# Binder design notes: YbaK/EbsC family protein

The target is a YbaK/EbsC family protein from Phascolarctobacterium.

Target sequence: MIITETKVLALLAKHRINYVLREHQPIYTVAEGKALGLPNVEAAAKSLLVTDDKHAHFYLVVLPLDKRLDLQKLRAALSSRRLTMATAEELQKLLALTPGAVTPLALPCDEHKQVHTIIDEDLRDNTIALPLLCNTKTIWLSCHKLMKALQEMGHPISYLPL

Starting binder: GVDEELLDEFVEEQRPKFEKNYGLSGDEYKKEFRKILFGIAEEKDKALEEGDKKKIKETEDDFINLLQIYFQGADPNLEEKLPEKLEEFKEIVN

This is the structural model for those sequences.
Amino acid sequence: MIITETKVLALLAKHRINYVLREHQPIYTVAEGKALGLPNVEAAAKSLLVTDDKHAHFYLVVLPLDKRLDLQKLRAALSSRRLTMATAEELQKLLALTPGAVTPLALPCDEHKQVHTIIDEDLRDNTIALPLLCNTKTIWLSCHKLMKALQEMGHPISYLPL
Amino acid sequence: GVDEELLDEFVEEQRPKFEKNYGLSGDEYKKEFRKILFGIAEEKDKALEEGDKKKIKETEDDFINLLQIYFQGADPNLEEKLPEKLEEFKEIVN
Repeated sequence: MIITETKVLALLAKHRINYVLREHQPIYTVAEGKALGLPNVEAAAKSLLVTDDKHAHFYLVVLPLDKRLDLQKLRAALSSRRLTMATAEELQKLLALTPGAVTPLALPCDEHKQVHTIIDEDLRDNTIALPLLCNTKTIWLSCHKLMKALQEMGHPISYLPL
Repeated sequence: GVDEELLDEFVEEQRPKFEKNYGLSGDEYKKEFRKILFGIAEEKDKALEEGDKKKIKETEDDFINLLQIYFQGADPNLEEKLPEKLEEFKEIVN
């Protein structure tokens, strides 16, 4: 399935998730967001697709921009094999994403529910800012409401201290 | 200051990753990457002159995030290489 902005917004409306949406030039830093006048740039989260060394299990890790992902800590929490970054081909196959706009909003593309999404516990009760499938649109919404909706659709979701 | 020759060398070293992740659009993404990286470097240079430790950390986090945004998918060992890349960034802005 190919996910679109229209389908994402319809999903949010179906689950009664309020959001703020802004279209902008490409941004990659908090300073750029502030210079453009975007609201609440500190709420931005990054998403990284991780897999094990056999590429058998996939994790979409969502965490604050000011944290550095500790793969050894994550490995221990998951009791997994050695973790590595997923490939661009795997991003495309599982989520229909290119690197630059990775986001949990693309999880509906994962029809077989192969991707286990790991959310930093620090984000649970926050508004988070995510790319809306591209790096020129940003959406602010409740983390726990989004994750609950995705979980009700059958996607594996866990919160971990990252 | 910002050493633009080191910055340009750093950016050019990443060419295969842009081609891998973005194909025919790789040069356009590399141009955008260079522009963003230079801006982060200038903010870090200003923060160093002011002694603003919080802003220095923010610019280093911005650099790390930039690498993750552009290069997840292209480098399976990206996370392990981030400390080395951060040291390269520190050489660009001294």

Everything below is computed, not measured: the structures are modelled, and each binding outcome is a prediction based on how a model judges the interface.

## 1. I64F

I64F vs. the starting design, the first running best (predicted binding): advantage to the mutant. Position 64 is on the binder's helix 3, where I64 only grazes the target's R68. F64 rests firmly against that arginine, probably because the larger aromatic ring offers it more surface. Nearby, the binder's I69 moves from the target's Y28 to K46, and Y70 gains G100 and a hydrogen bond to N135. At the other end, N77 and E80 both lose their contacts with the target's R82. F64 is carried forward.

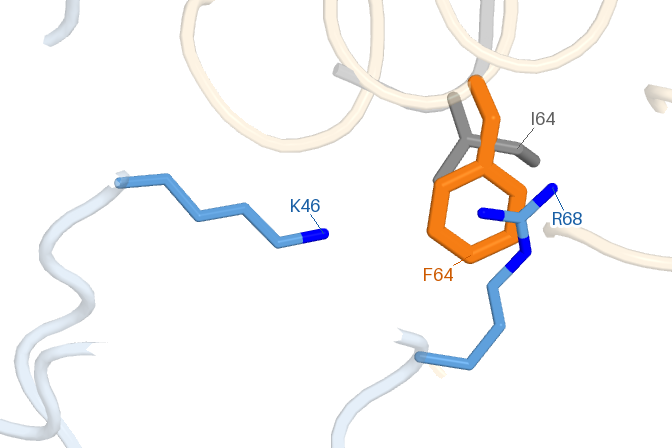
Close-up of I64F with the target's K46 and R68; the old side chain is gray, the new one orange and the target's residues blue. Each close-up shows one of several predicted models, with close polar atoms joined by dashes; the text goes by what most predictions agree on, which may be fewer bonds.

## 2. E32K, F64Y, N65Q, Y70H

The mutant with E32K, F64Y, N65Q and Y70H is predicted to bind the target worse. On helix 2, E32 has no lasting contact, and K32 merely brushes the target's P26 and Y28. On helix 3, Y64 stays against R68 much as F64 does. N65 hydrogen-bonds to the target's K46 and to the backbone of L65; Q65 keeps only the second bond. Y70 bonds to N135 and to the backbone of I27 while touching Y28 and G100, whereas H70 keeps only Y28. The binder's E58 also loses a salt bridge with the target's K34. The lost polar contacts may explain the result, but four replacements share it. The running best keeps F64 and is otherwise the starting design.

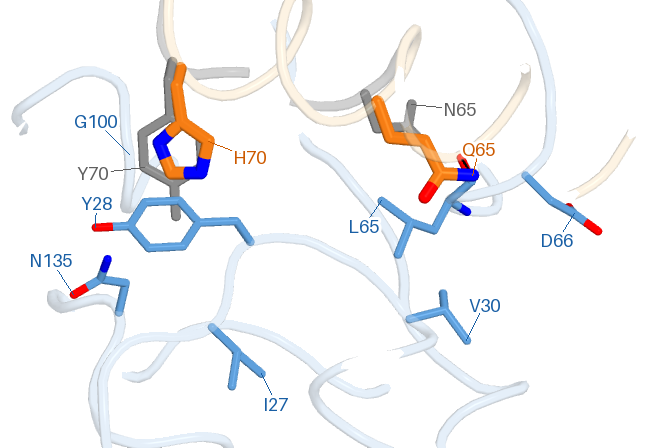
Close-up of Y70H and N65Q with the target's I27, Y28, V30, L65, D66, G100 and N135.

## 3. G73N

It is through G73N that the binder is modified here, and its predicted affinity for the target falls. G73 lies in the loop after helix 3 and just touches the target's A86, T87 and A88. N73 makes more contacts of its own: a hydrogen bond to the backbone of A86, and packing against T87, A88 and P99. Its neighbors pay for them. The binder's I69 loses a backbone hydrogen bond with G100, and Q72 loses both L48 and its bond to the backbone of L49. A likely reading is that a side chain is too bulky where glycine fits. The running best keeps G73.

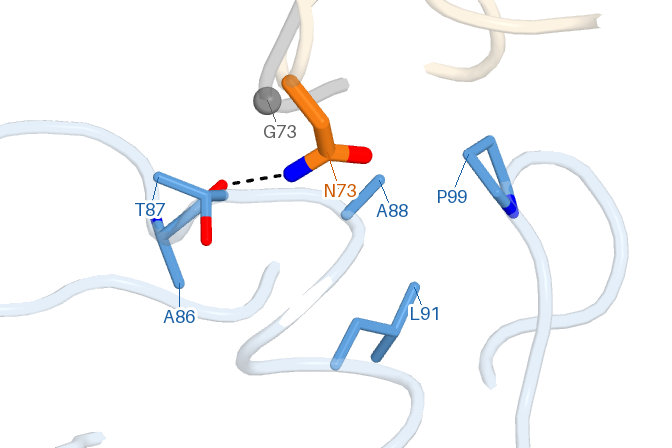
Close-up of G73N with the target's A86, T87, A88, L91 and P99.

## 4. L24K, E32R, I36T

Given L24K, E32R and I36T, the mutant is expected to fall far short of the running best in binding the target. Position 24 is in a loop and touches nothing on the target with either residue. On helix 2, R32 gains the target's P26, while T36 gives up Y28 for the target's own E32, to which it hydrogen-bonds. Elsewhere, the binder's Y22 reaches P99, but E58 loses its salt bridge with K34 and D62 loses T29 and the backbone of V30. This mix of gains and losses doesn't account for so large a predicted drop. None of the three is carried forward.

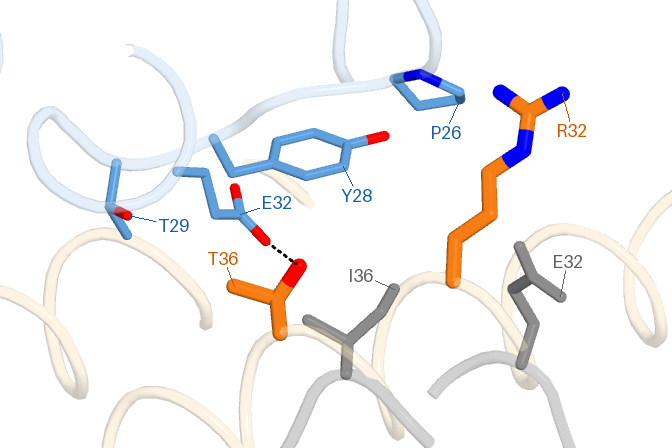
Close-up of I36T and E32R with the target's P26, Y28, T29 and E32.

## 5. E32R

There is reason to expect that E32R, alone this time, makes binding to the target much weaker. E32 has no lasting contact to lose, and the model doesn't settle on a reliable placement for the mutant, so there are no contacts for R32 to interpret. The replacement swaps a negative charge for a positive one, but nothing shows why that should cost so much. As a single change, it does carry the whole predicted loss in this background. E32 stays.

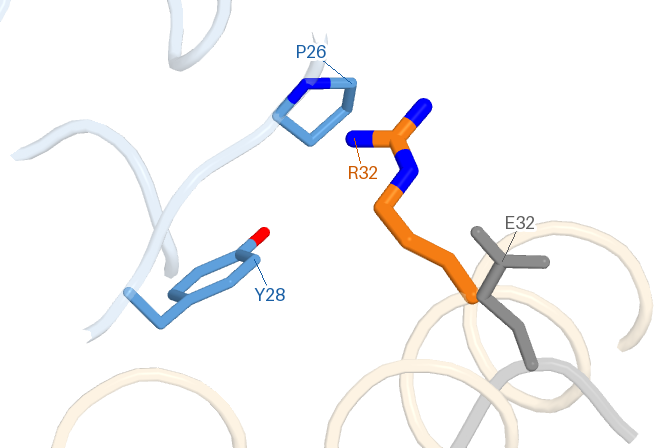
Close-up of E32R with the target's P26 and Y28.

## 6. E32R, F64V, Q68I, E79L

E32R, F64V, Q68I and E79L vs. the running best (predicted binding): advantage to the mutant. R32 now packs against the target's Y28. V64, smaller than F64, only skims R68. I68 gives up a hydrogen bond to K46 but stays on L48. On helix 4, E79 touches only L71, while L79 covers L48, L69, L71 and M85. A greasy side chain probably suits that greasy patch better than an acid does. The binder's I69 returns to Y28 but loses K46 and G100, and E80 regains its salt bridge with R82. No one replacement can claim the gain, and E32R, which fails alone, is here in different company. All four are carried forward.

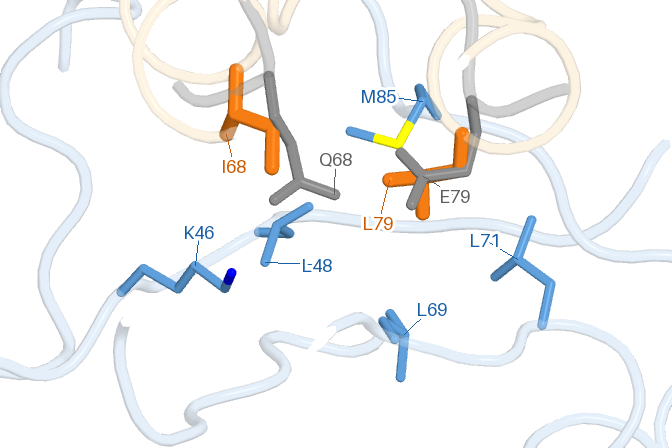
Close-up of E79L and Q68I with the target's K46, L48, L69, L71 and M85.

## 7. R32E, D61S, D75I, P76T

The mutant with R32E, D61S, D75I and P76T is predicted to bind the target far worse. In the running best, R32 packs on the target's Y28 and D61, on helix 3, forms a salt bridge with R68. In the loop before helix 4, D75 grazes M85, and P76 uses its backbone to hydrogen-bond with T84 and M85. The mutant has no trustworthy docked pose, so its new contacts can't be read. One plausible cost is at D61S, since serine has no charge to pair with R68, but the four changes aren't separated. The running best stands.

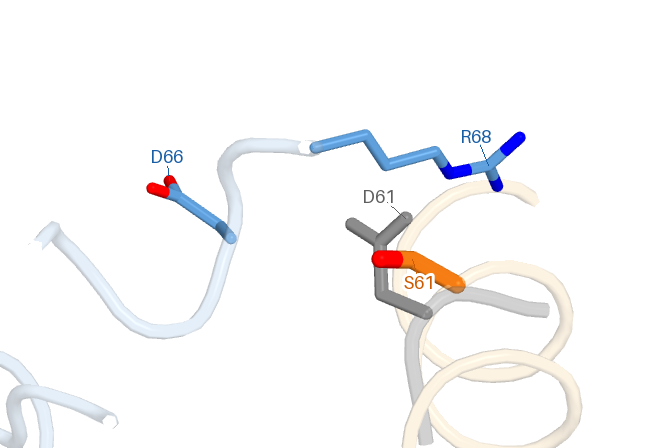
Close-up of D61S with the target's D66 and R68, the mutant laid onto the earlier design's pose.

## 8. R32Q, I68Q, Q72E, L79E

It is through R32Q, I68Q, Q72E and L79E that the binder is modified, and its predicted affinity for the target falls steeply. Before the change, I68 sits on the target's L48, and L79 covers L48, L69, L71 and M85. Q72, in the loop, hydrogen-bonds to the backbone of S47 and L49. Afterwards the model offers no dependable arrangement. Polar or charged side chains are probably a poor match for the greasy surface under 68 and 79, though R32Q and Q72E may contribute too. All four are dropped.

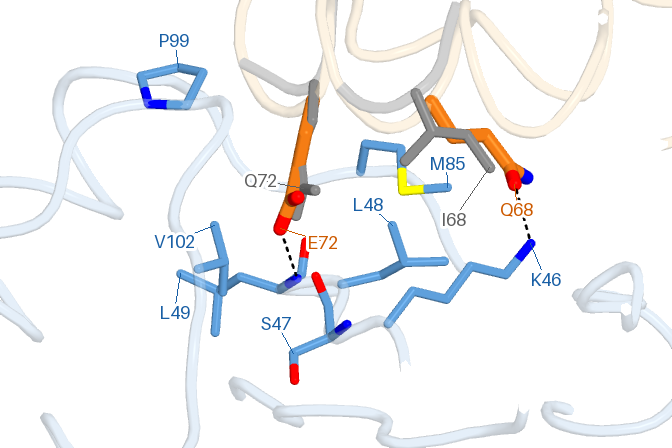
Close-up of Q72E and I68Q with the target's K46, S47, L48, L49, M85, P99 and V102.

## 9. I40M, E58R, D75S

Given I40M, E58R and D75S, the mutant is expected to fall far short of the running best in binding the target. I40, on helix 2, packs on the target's T29. E58, on helix 3, lightly touches V30 and A31, and D75 grazes M85. Again no credible pose emerges. The target's K34 is close to position 58, so a positive R58 may be unwelcome there, but the trial can't single it out. The running best is unchanged.

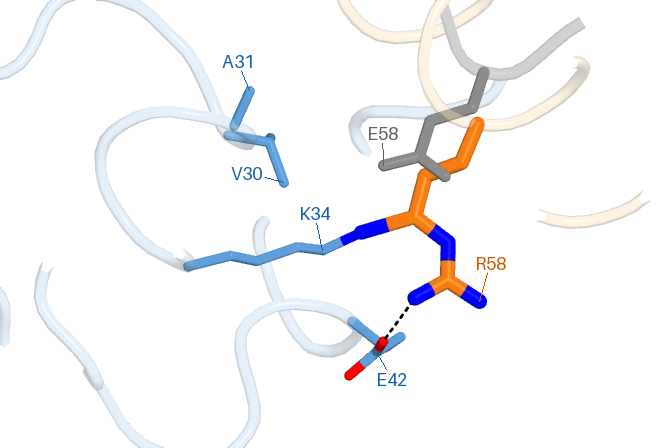
Close-up of E58R with the target's V30, A31, K34 and E42.

## 10. I69R, D75M, L78M, L79Y

There is reason to expect that I69R, D75M, L78M and L79Y together make binding to the target weaker. The contacts hardly show it. R69 keeps I69's place on the target's Y28 and adds G100 and a hydrogen bond to N135. M75 and M78 skim M85, as D75 and L78 do, and Y79 covers the same four residues as L79. The predicted loss is therefore unexplained, and the running best keeps its original residues.

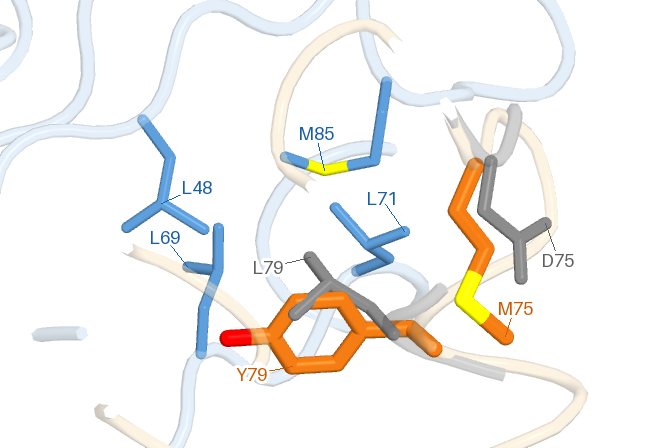
Close-up of L79Y and D75M with the target's L48, L69, L71 and M85.

## 11. R32D, E60R, V64Y, L78Y

R32D, E60R, V64Y and L78Y vs. the running best (predicted binding): large advantage to the running best. D32 loses R32's contact with the target's Y28, and Y78 loses L78's light touch on M85. Y64 packs on R68 more fully than V64. On the same helix, though, R60 brings a positive charge close to R68, and that repulsion may hurt. The binder's L79 also comes away from L48, and P76 loses its backbone bond with M85. The share of each replacement is unknown, and none is kept.

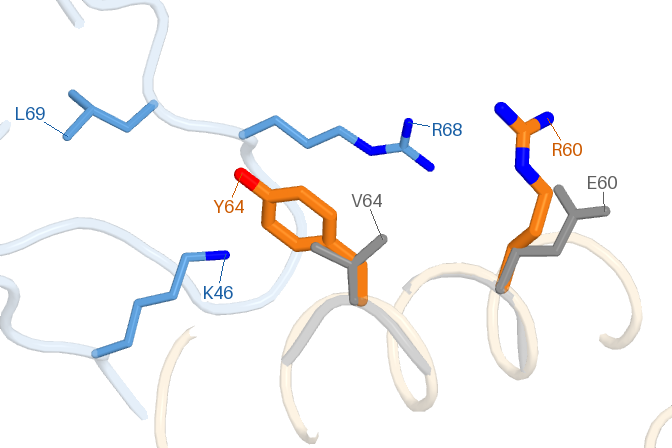
Close-up of V64Y and E60R with the target's K46, R68 and L69.

## 12. E58L

The E58L mutant is predicted to bind the target far worse. E58 makes only light contact with the target's V30 and A31, and the mutant gives no firm pose to compare. The contacts alone don't explain such a drop. Leucine does remove a negative charge near the target's K34, which may matter. Here a single replacement carries the predicted loss, so E58 stays.

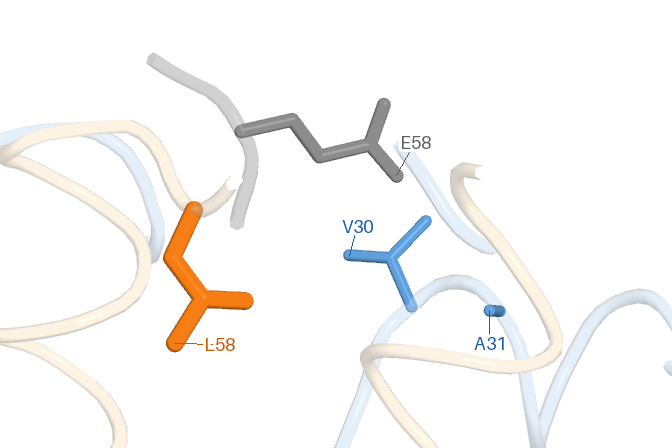
Close-up of E58L with the target's V30 and A31, the mutant laid onto the earlier design's pose.

## 13. I36T

It is through I36T alone that the binder is modified, and its predicted affinity for the target rises. T36 still packs on the target's Y28, as I36 does, with a smaller and more polar side chain. The only other listed change is a loss, as the binder's R32 leaves Y28. The contacts don't explain the gain. The same replacement belongs to a losing trio in trial 4, so its value seems to depend on the residues around it. T36 is carried forward.

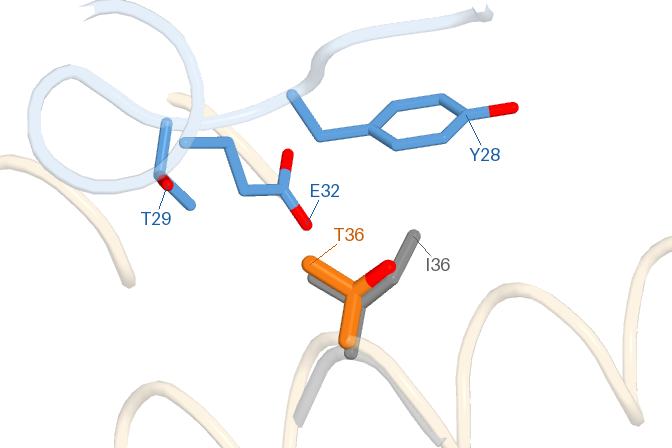
Close-up of I36T with the target's Y28, T29 and E32.

## 14. L24K, E43N, Y70I

Given L24K, E43N and Y70I, the mutant is expected to surpass the running best in binding the target. K24 makes no lasting contact, just like L24. N43, on helix 2, brushes the target's A31, which E43 doesn't touch. Y70 both packs on and hydrogen-bonds to Y28; I70 gives up the bond and keeps the packing, perhaps because a greasy side chain is enough against that ring. The binder's Y22 also gains P99, and R32 settles on P26 and Y28. The credit is shared, and all three are carried forward.

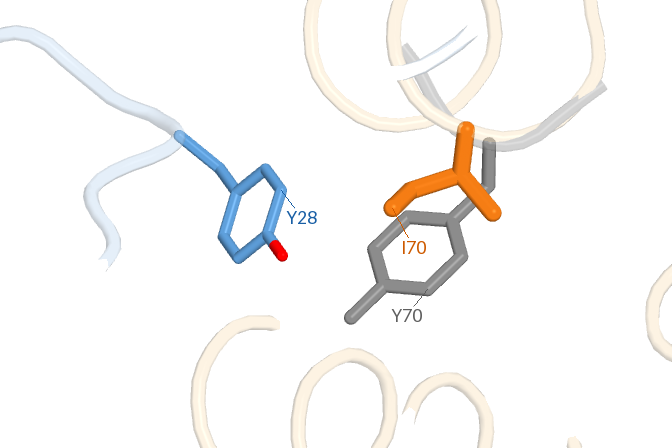
Close-up of Y70I with the target's Y28.

## 15. Q72N, L79P, L86K

There is reason to expect that Q72N, L79P and L86K make binding to the target much weaker. In the running best, Q72 hydrogen-bonds to the backbone of S47 and L49 and packs on M85 and V102. L79 covers the greasy patch, and L86, further along helix 4, grazes R68. The mutant yields no pose worth reading. Proline tends to disrupt helices, so L79P is a likely contributor, but the trial doesn't isolate it. The running best stands.

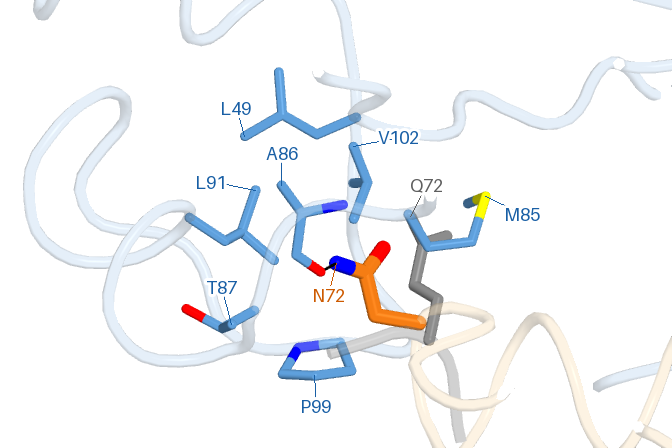
Close-up of Q72N with the target's L49, M85, A86, T87, L91, P99 and V102.

## Final design

The overall best is the mutant from trial 14, predicted to bind far better than the starting design. It differs by L24K, E32R, I36T, E43N, I64V, Q68I, Y70I and E79L.

Final binder: GVDEELLDEFVEEQRPKFEKNYGKSGDEYKKRFRKTLFGIAENKDKALEEGDKKKIKETEDDFVNLLIIIFQGADPNLLEKLPEKLEEFKEIVN

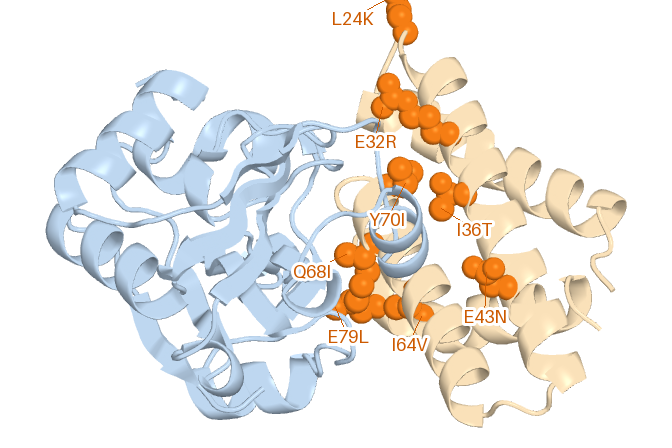
The whole final complex, with the target pale blue, the binder pale orange and the side chains that differ from the start as orange spheres.

## What this target wants from a binder

The predictions favor greasy side chains at 68 and 79, facing the target's L48, L69, L71 and M85. Leucine at 79 arrives with a gain, and glutamate, tyrosine and proline there all appear in losing groups. I69 and I70 suit the target's Y28 and are best left greasy, although the evidence comes from grouped changes.

Helix 3 also needs its acids. D61 pairs with the target's R68, and E58 should stay, since E58L alone is predicted to be very costly. Positive charge near R68 is best avoided. N65 is worth keeping for its hydrogen bonds to K46 and the backbone of L65.

In the loop, G73 should remain glycine. Q72 reaches the backbone of S47 and L49, and both replacements tried there sit in losing groups. P76 bonds through its backbone, so the loop's shape probably matters as much as its side chains.

Helix 2 calls for caution. R32 and T36 both belong to the final design, yet R32 fails alone in an earlier background, and T36 fails there alongside R32 and K24. The predictions favor testing such changes again whenever the surrounding residues change.